The surface this binder covers is a largely hydrophobic helical stretch and the loops beside it, with a few charged side chains around the edge. It belongs to an SRPBCC family protein from Loigolactobacillus coryniformis.

Target sequence: MQKAVFTNILDVTTSMTGIQALLADPRRLHEWVPDIQSVTAVAAQFQVTRGAGALNKHEVITVTNSGTMITYHSRQGWLEYDLVFTLRQVTAGVQIQEDLYLLDENNLPLSLLAPIAKYAFNVNLERLAQIVA

The starting design, a four-helix minibinder: SKKAKKLKILAKLLLSFNSNVDGSSLAAEIDDNDDEDALVKLAIELFEAFLEQAKGNKEDYKKMKKSYKKLKKYLKQ

In silico complex, binder last:
Amino acid sequence: MQKAVFTNILDVTTSMTGIQALLADPRRLHEWVPDIQSVTAVAAQFQVTRGAGALNKHEVITVTNSGTMITYHSRQGWLEYDLVFTLRQVTAGVQIQEDLYLLDENNLPLSLLAPIAKYAFNVNLERLAQIVA
Amino acid sequence: SKKAKKLKILAKLLLSFNSNVDGSSLAAEIDDNDDEDALVKLAIELFEAFLEQAKGNKEDYKKMKKSYKKLKKYLKQ
Repeated sequence: MQKAVFTNILDVTTSMTGIQALLADPRRLHEWVPDIQSVTAVAAQFQVTRGAGALNKHEVITVTNSGTMITYHSRQGWLEYDLVFTLRQVTAGVQIQEDLYLLDENNLPLSLLAPIAKYAFNVNLERLAQIVA
Repeated sequence: SKKAKKLKILAKLLLSFNSNVDGSSLAAEIDDNDDEDALVKLAIELFEAFLEQAKGNKEDYKKMKKSYKKLKKYLKQ
């Protein structure tokens, strides 16, 4: 079975519907992810462009949405990945679990980089929480 | 060199995680730099910026500091 590079968990005081709407639409990535230059929807795919210095300057995201599990499948970029959001209703709101899976490690020292990536993705997730709260 | 190429990729990856800086000019400087010692120094500086940001969370800081020590050994081989 595939093992996640990292897992982040965050509780947000908001509605399930609000989180689902935001995550299901990558055109809203710029609201909570820095350095998104554009997202264009083309034939059920989202063409994402980041700043000129990004490793994944261009990538194509396809979204799988089961309601409580939303997955971004990123392809055609330098680093190809699946980013999985699992949503659970909790007493004060919604718990978001974020798991990153890489299709190819590209000879990266991932055990050394995973804590940094986890932290950086959690910062973005906290920005998402502020938007929907 | 092969080592310089790996150092450039690592530095750009660390730069991409630091979202508050316009990375396009720095990424170009990284691509044009074949000085391995300069690239190692830059990668270390980018990682240290993350450590400074993480000081507010002791558990995150502790884990990142362990990764930082291992990364420094990896870079200086």

All structures and outcomes here come from computation, and none has been measured in a lab. Mutated positions are always the binder's, and the residues they touch are the target's. Each candidate is built from the current lead and compared with it.

The first candidate is L10N+A54L+M64F+L71S. In the starting design, L10 rests on the target's L113, A54 on Y119, and M64 on P115 and Y119, while L71 grazes L112. Predicted binding is much weaker, and no reliable complex emerges. Making two leucines polar may strip away hydrophobic contact, but any of the four mutations could be responsible.

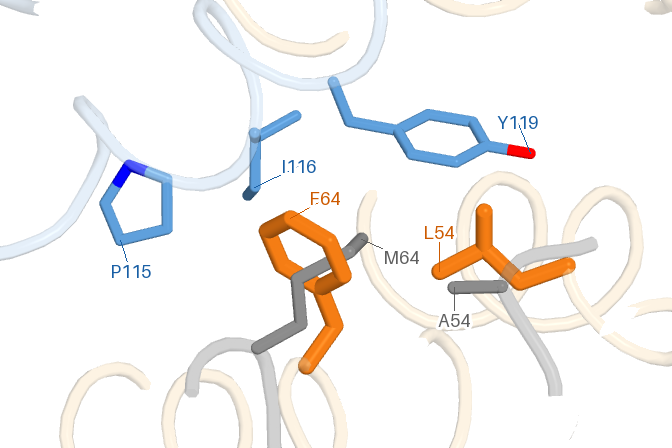
M64F and A54L near the target's P115, I116 and Y119, with old side chains in gray, new ones in orange and target residues in blue. These views use one predicted model apiece and draw its polar contacts as dashes; some don't hold up in repeat predictions, and the text doesn't count them.

F17Y adds a hydroxyl to a helix 1 ring that lies against I116, A117 and A120. Predicted affinity holds about level. Tyrosine keeps the same partners, suggesting that the hydroxyl fits but adds little.

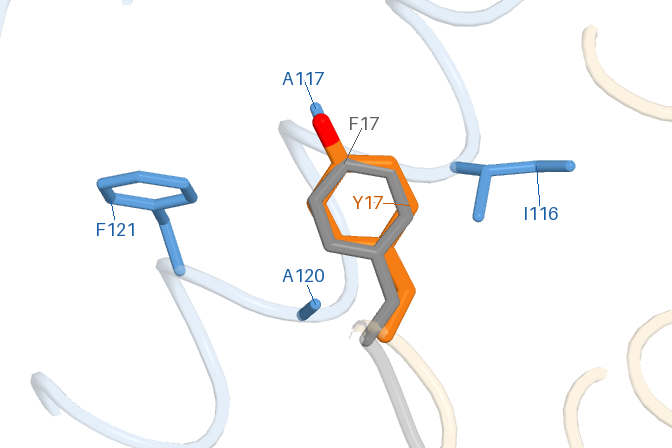
F17Y beside the target's I116, A117, A120 and F121.

Next comes I9N+K12R+F50Y+A54G. I9 touches W78, K12 touches L55, F50 spans I116 and Y119, and the binder's A54 also meets Y119. The modelled interaction hardly changes. R12 gains a hydrogen bond to the backbone of the target's A54, while G54 nearly loses Y119, so gains and losses may cancel.

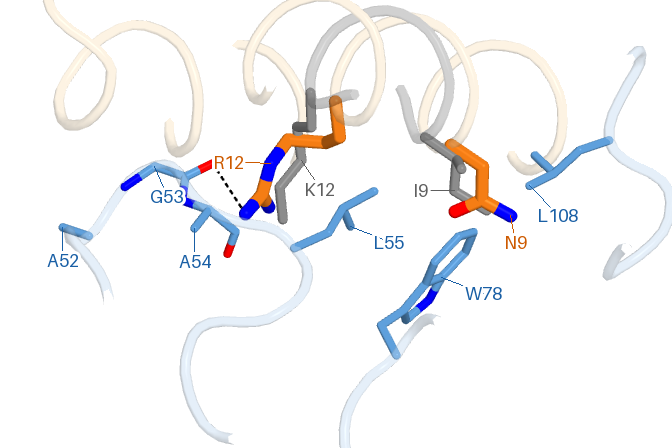
K12R and I9N with the target's A52 to L55, W78 and L108.

F17I+D60Y+K70L changes the ring over I116, A117 and A120, an aspartate just reaching Y119, and a lysine lying on L112. The combination is expected to reduce affinity. Y60 now leans on Y119, but I17 keeps only I116 and L70 scarcely reaches L112. The lost coverage probably outweighs the gain.

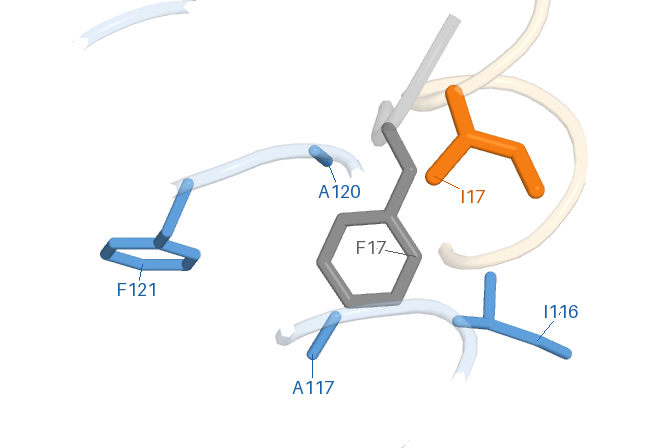
F17I near the target's I116, A117, A120 and F121.

F17H+S24M pairs another replacement of that ring with one at S24, which sits against A52 from helix 2. By the model, this candidate is far less likely to bind. There is no dependable structure to inspect, though polar histidine may suit the hydrophobic patch poorly.

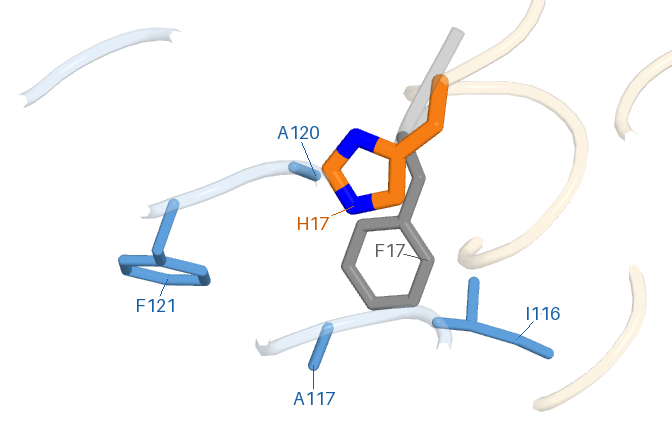
F17H with the target's I116, A117, A120 and F121.

L10K alters only the helix 1 leucine that meets L113. It is predicted to weaken binding sharply, leaving no convincing complex. The likely cost is a charge where a hydrophobic side chain belongs, which also fits the earlier result with asparagine here.

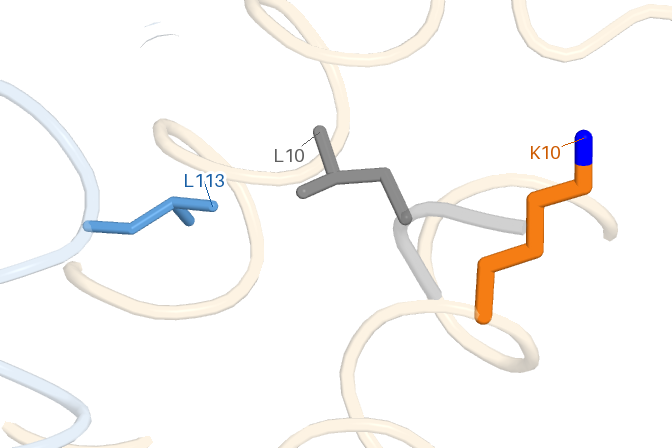
L10K next to the target's L113.

In F50M+L71R, the old residues are the helix 3 ring across I116 and Y119 and the helix 4 leucine brushing L112. The modelled interaction gets much weaker, and the binder finds no trustworthy placement. Either losing the ring or charging position 71 could disturb the interface or the binder's own fold.

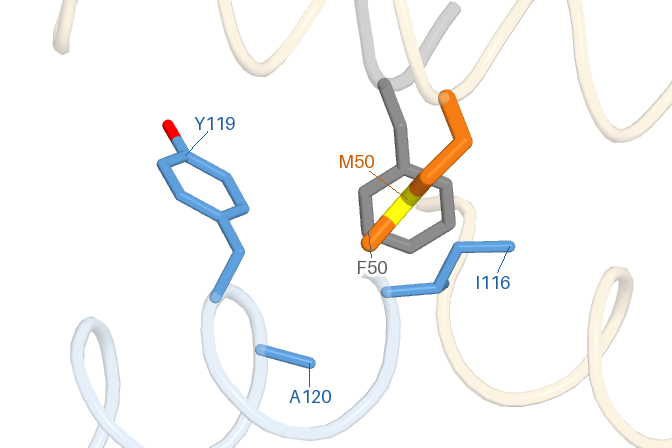
F50M near the target's I116, Y119 and A120.

G23K puts a side chain on a helix 2 glycine that only skims G53. Predicted binding is stronger, and this becomes the current lead. K23 makes just a faint contact with D35, but elsewhere K12 reaches G53 and S67 hydrogen-bonds to the L112 backbone. Charge attraction or a steadier helix might help, since lysine favors helices more than glycine does.

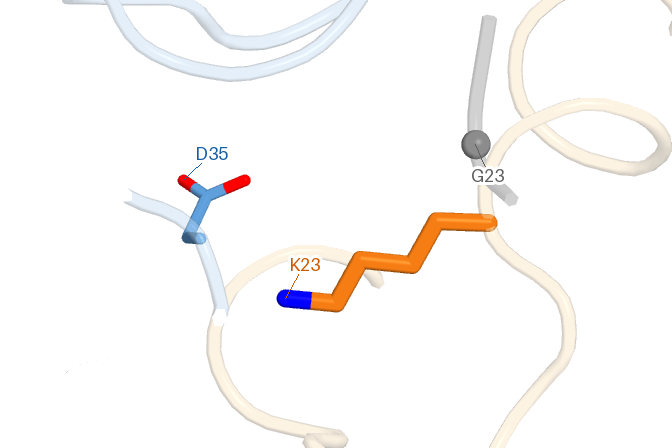
G23K and the target's D35.

Then comes I9Q+F17H+S19E+Y74I. Here I9 touches L55 and W78, F17 covers its usual patch, the loop residue S19 grazes R127, and Y74 lies on P109 and L112. This set is predicted to weaken binding. Q9 loses L55, H17 loses A117, E19 finds no steady partner and I74 hardly reaches L112. Thinner hydrophobic packing is a plausible cause.

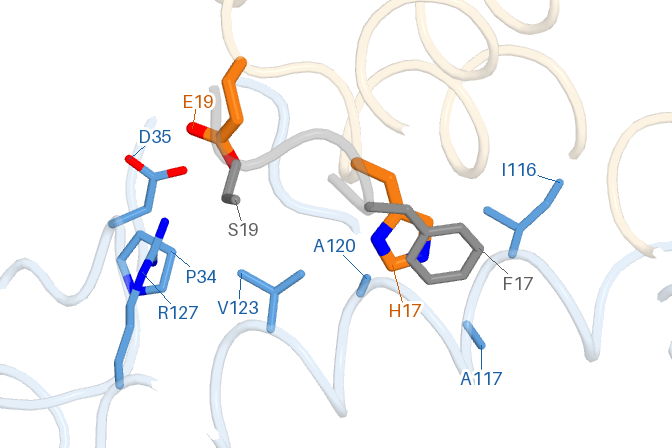
F17H and S19E with the target's P34, D35, I116, A117, A120, V123 and R127.

S67I+Y74I changes two helix 4 residues: the serine bonded to the L112 backbone and the tyrosine on P109 and L112. Predicted binding is weaker. I67 reaches P115, but its side chain cannot make the hydrogen bond, I74 has no lasting contact, and K70 slips off L112. The pair seems to loosen the hold around L112.

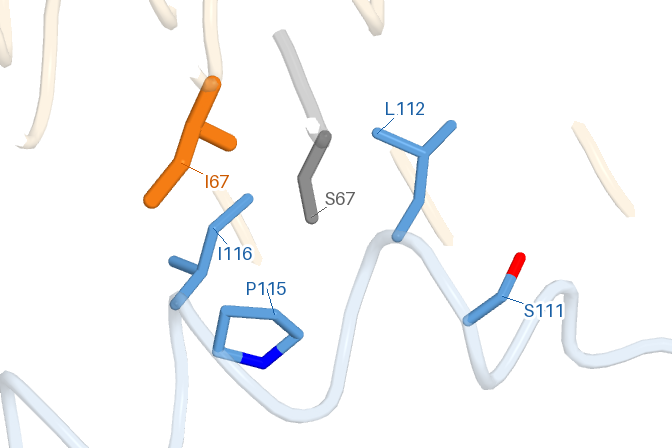
S67I beside the target's S111, L112, P115 and I116.

F47V+Q53K+M64I involves F47 on I116, Q53 at the edge of Y119, and M64 across P115, I116 and Y119. Together they are expected to enhance affinity, and all three carry forward. V47 keeps I116, I64 keeps Y119, and K53 forms a backbone hydrogen bond with Y119. Smaller side chains may let the helices settle differently, as L71 now reaches L113, but no single mutation can take the credit.

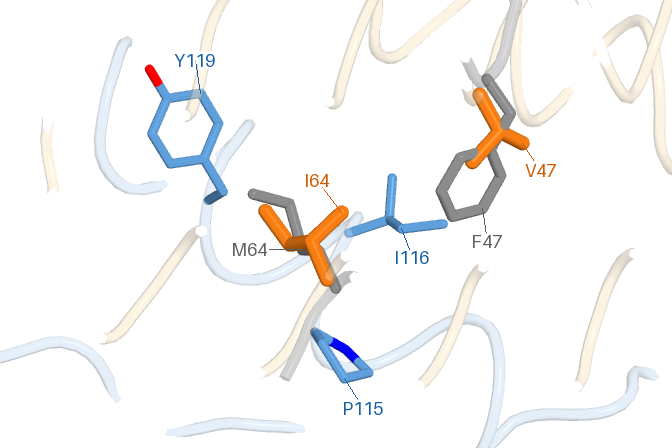
M64I and F47V with the target's P115, I116 and Y119.

S24H+L71T replaces a serine lightly touching A52 and the leucine now seated on L112 and L113. The modelled interaction gets weaker. H24 rests against A52, but T71 retains only a glancing contact with L112. Serine, arginine and threonine at 71 all accompany a decline, which suggests a need for hydrophobic bulk, although none is tested alone.

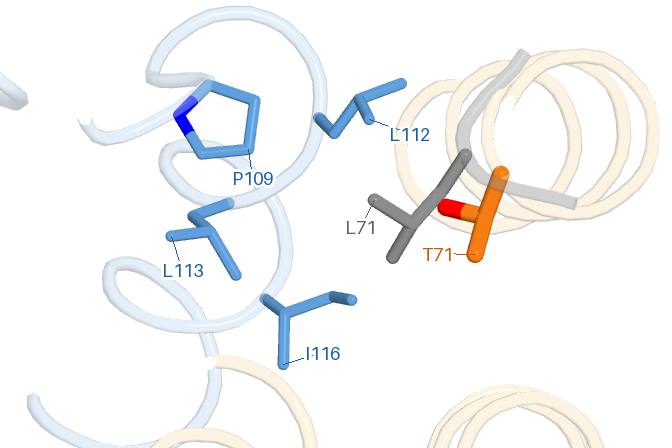
L71T near the target's P109, L112, L113 and I116.

F17L+A54S returns to the ring on I116, A117 and A120 and the alanine on Y119. The pair is predicted to strengthen binding and joins the current lead. L17 trades I116 for F121 while holding both alanines, and S54 stays on Y119. Leucine may fit this patch better than isoleucine, which branches closer to the backbone, but the serine could also contribute.

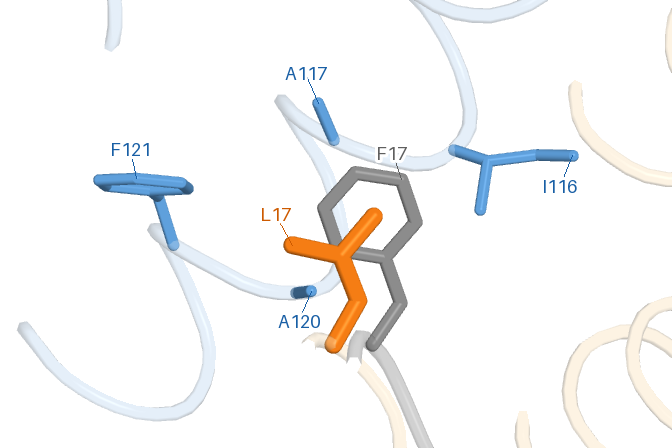
F17L with the target's I116, A117, A120 and F121.

In K12Q+L13F+S19A, K12 starts on G53 and L55, L13 on L55 and L108, and S19 just within reach of P34 and R127. Predicted affinity is about the same. F13 adds L79 and L113, A19 settles on P34, and Q12 gives up G53. Wider contact does not necessarily improve the prediction.

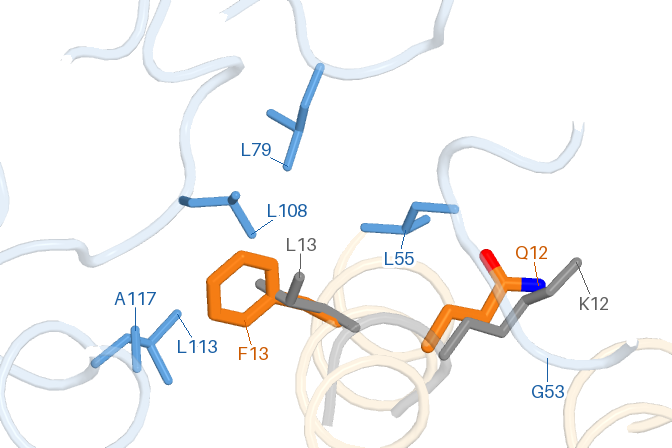
L13F and K12Q among the target's G53, L55, L79, L108, L113 and A117.

I9Q+K12R+L26I+K63E changes I9 on W78, K12 on G53 and L55, L26 with no steady partner, and K63 at the fringe of P115. The model sees no real difference in binding. R12 bonds to the backbone of the target's A54 but loses the lysine's packing, perhaps an even trade. The other three positions keep much the same contacts.

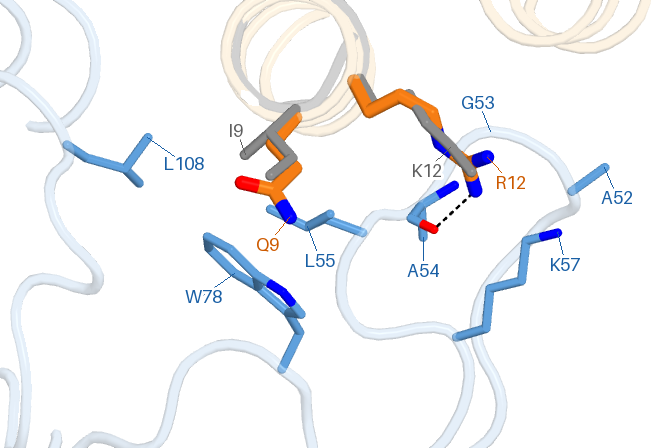
K12R and I9Q with the target's A52 to L55, K57, W78 and L108.

The next candidate is I9K+L13V+S19E+A27E. I9 rests on W78 and L13 on L55 and L108, while S19 grazes P34 and R127, and A27 grazes A52 and G53. The modelled interaction gets stronger, making this the current lead.

K9 lies along W78 and L108 and hydrogen-bonds to the N106 backbone, and V13 keeps the leucine's partners. E19 forms a salt bridge with R127, while E27 forms one with K57 and bonds to the G53 backbone. These polar links probably outweigh the loss of K23's salt bridge with D35 and S67's hydrogen bond. Context appears to matter, since E19 had no partner in an earlier combination.

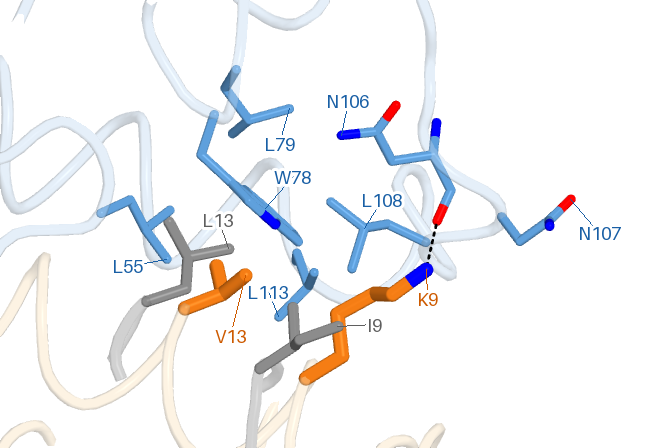
L13V and I9K with the target's L55, W78, L79, N106 to L108 and L113.

K63D reverses the charge of a helix 4 residue that now has no steady target contact. Predicted binding stays about where it was. D63 only brushes P115, so it probably sits too far out for its charge to matter.

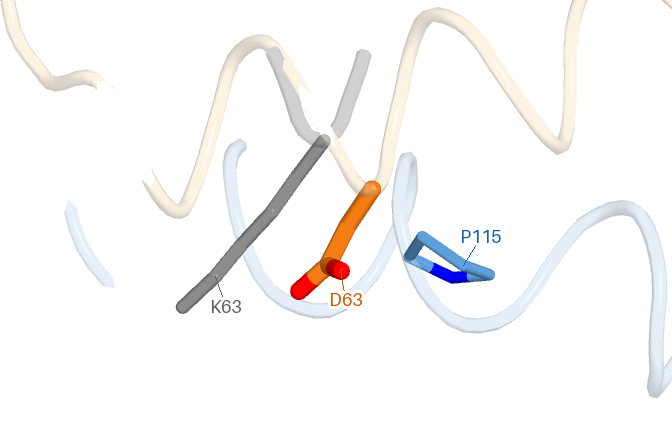
K63D near the target's P115.

K5A+D31I removes charges from helices 1 and 2, at positions with no lasting contact. The pair is expected to leave affinity essentially unchanged. Neither new side chain engages the target, which likely explains the indifference.

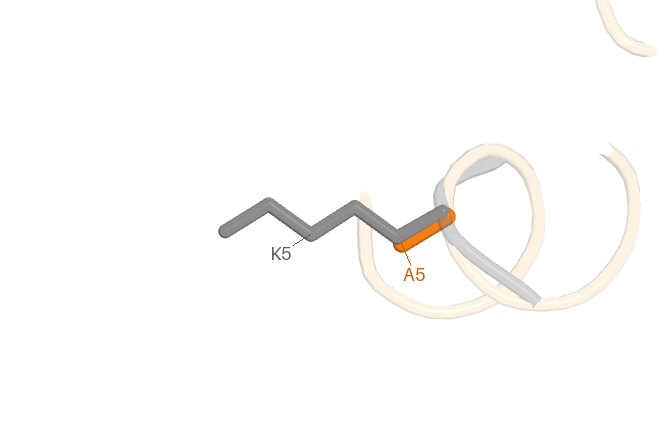
K5A, with no target residue close enough to draw.

The best design overall is the one completed by I9K+L13V+S19E+A27E, which also carries G23K, F47V+Q53K+M64I and F17L+A54S. Its predicted binding is much stronger than the starting design's, and its interface is modelled with confidence.

Final sequence: SKKAKKLKKLAKVLLSLNENVDKSSLEAEIDDNDDEDALVKLAIELVEAFLEKSKGNKEDYKKIKKSYKKLKKYLKQ

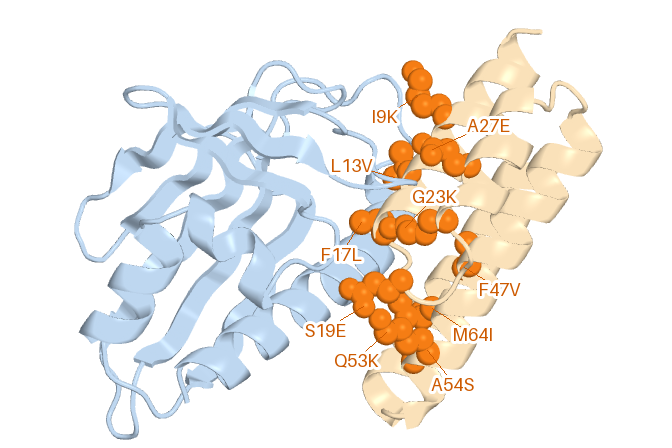
The whole final complex, with the target in pale blue, the binder in pale orange and side chains that differ from the start as orange spheres.

The predictions favor hydrophobic coverage of the target's P109, L112, L113, I116, A117, Y119 and A120. On the binder, that means leucine at 10, 14, 17 and 71, aromatic rings at 50 and 74, and compact valine and isoleucine at 47 and 64. Toward the target's L55 and L108, position 13 accommodates hydrophobic side chains of several sizes.

Around the edge, the model favors long charged side chains with partners in reach: the binder's K9 by W78 and N106, E19 facing R127, and E27 facing K57. It also prefers lysine to glycine at 23, and cares little about the changes tried at 5, 31 and 63.

The clearest thing to avoid is a charge at binder position 10. Polar residues at 71, histidine or isoleucine at 17, and removing the rings at 50 or 74 also accompany weaker predicted binding, though always alongside other mutations.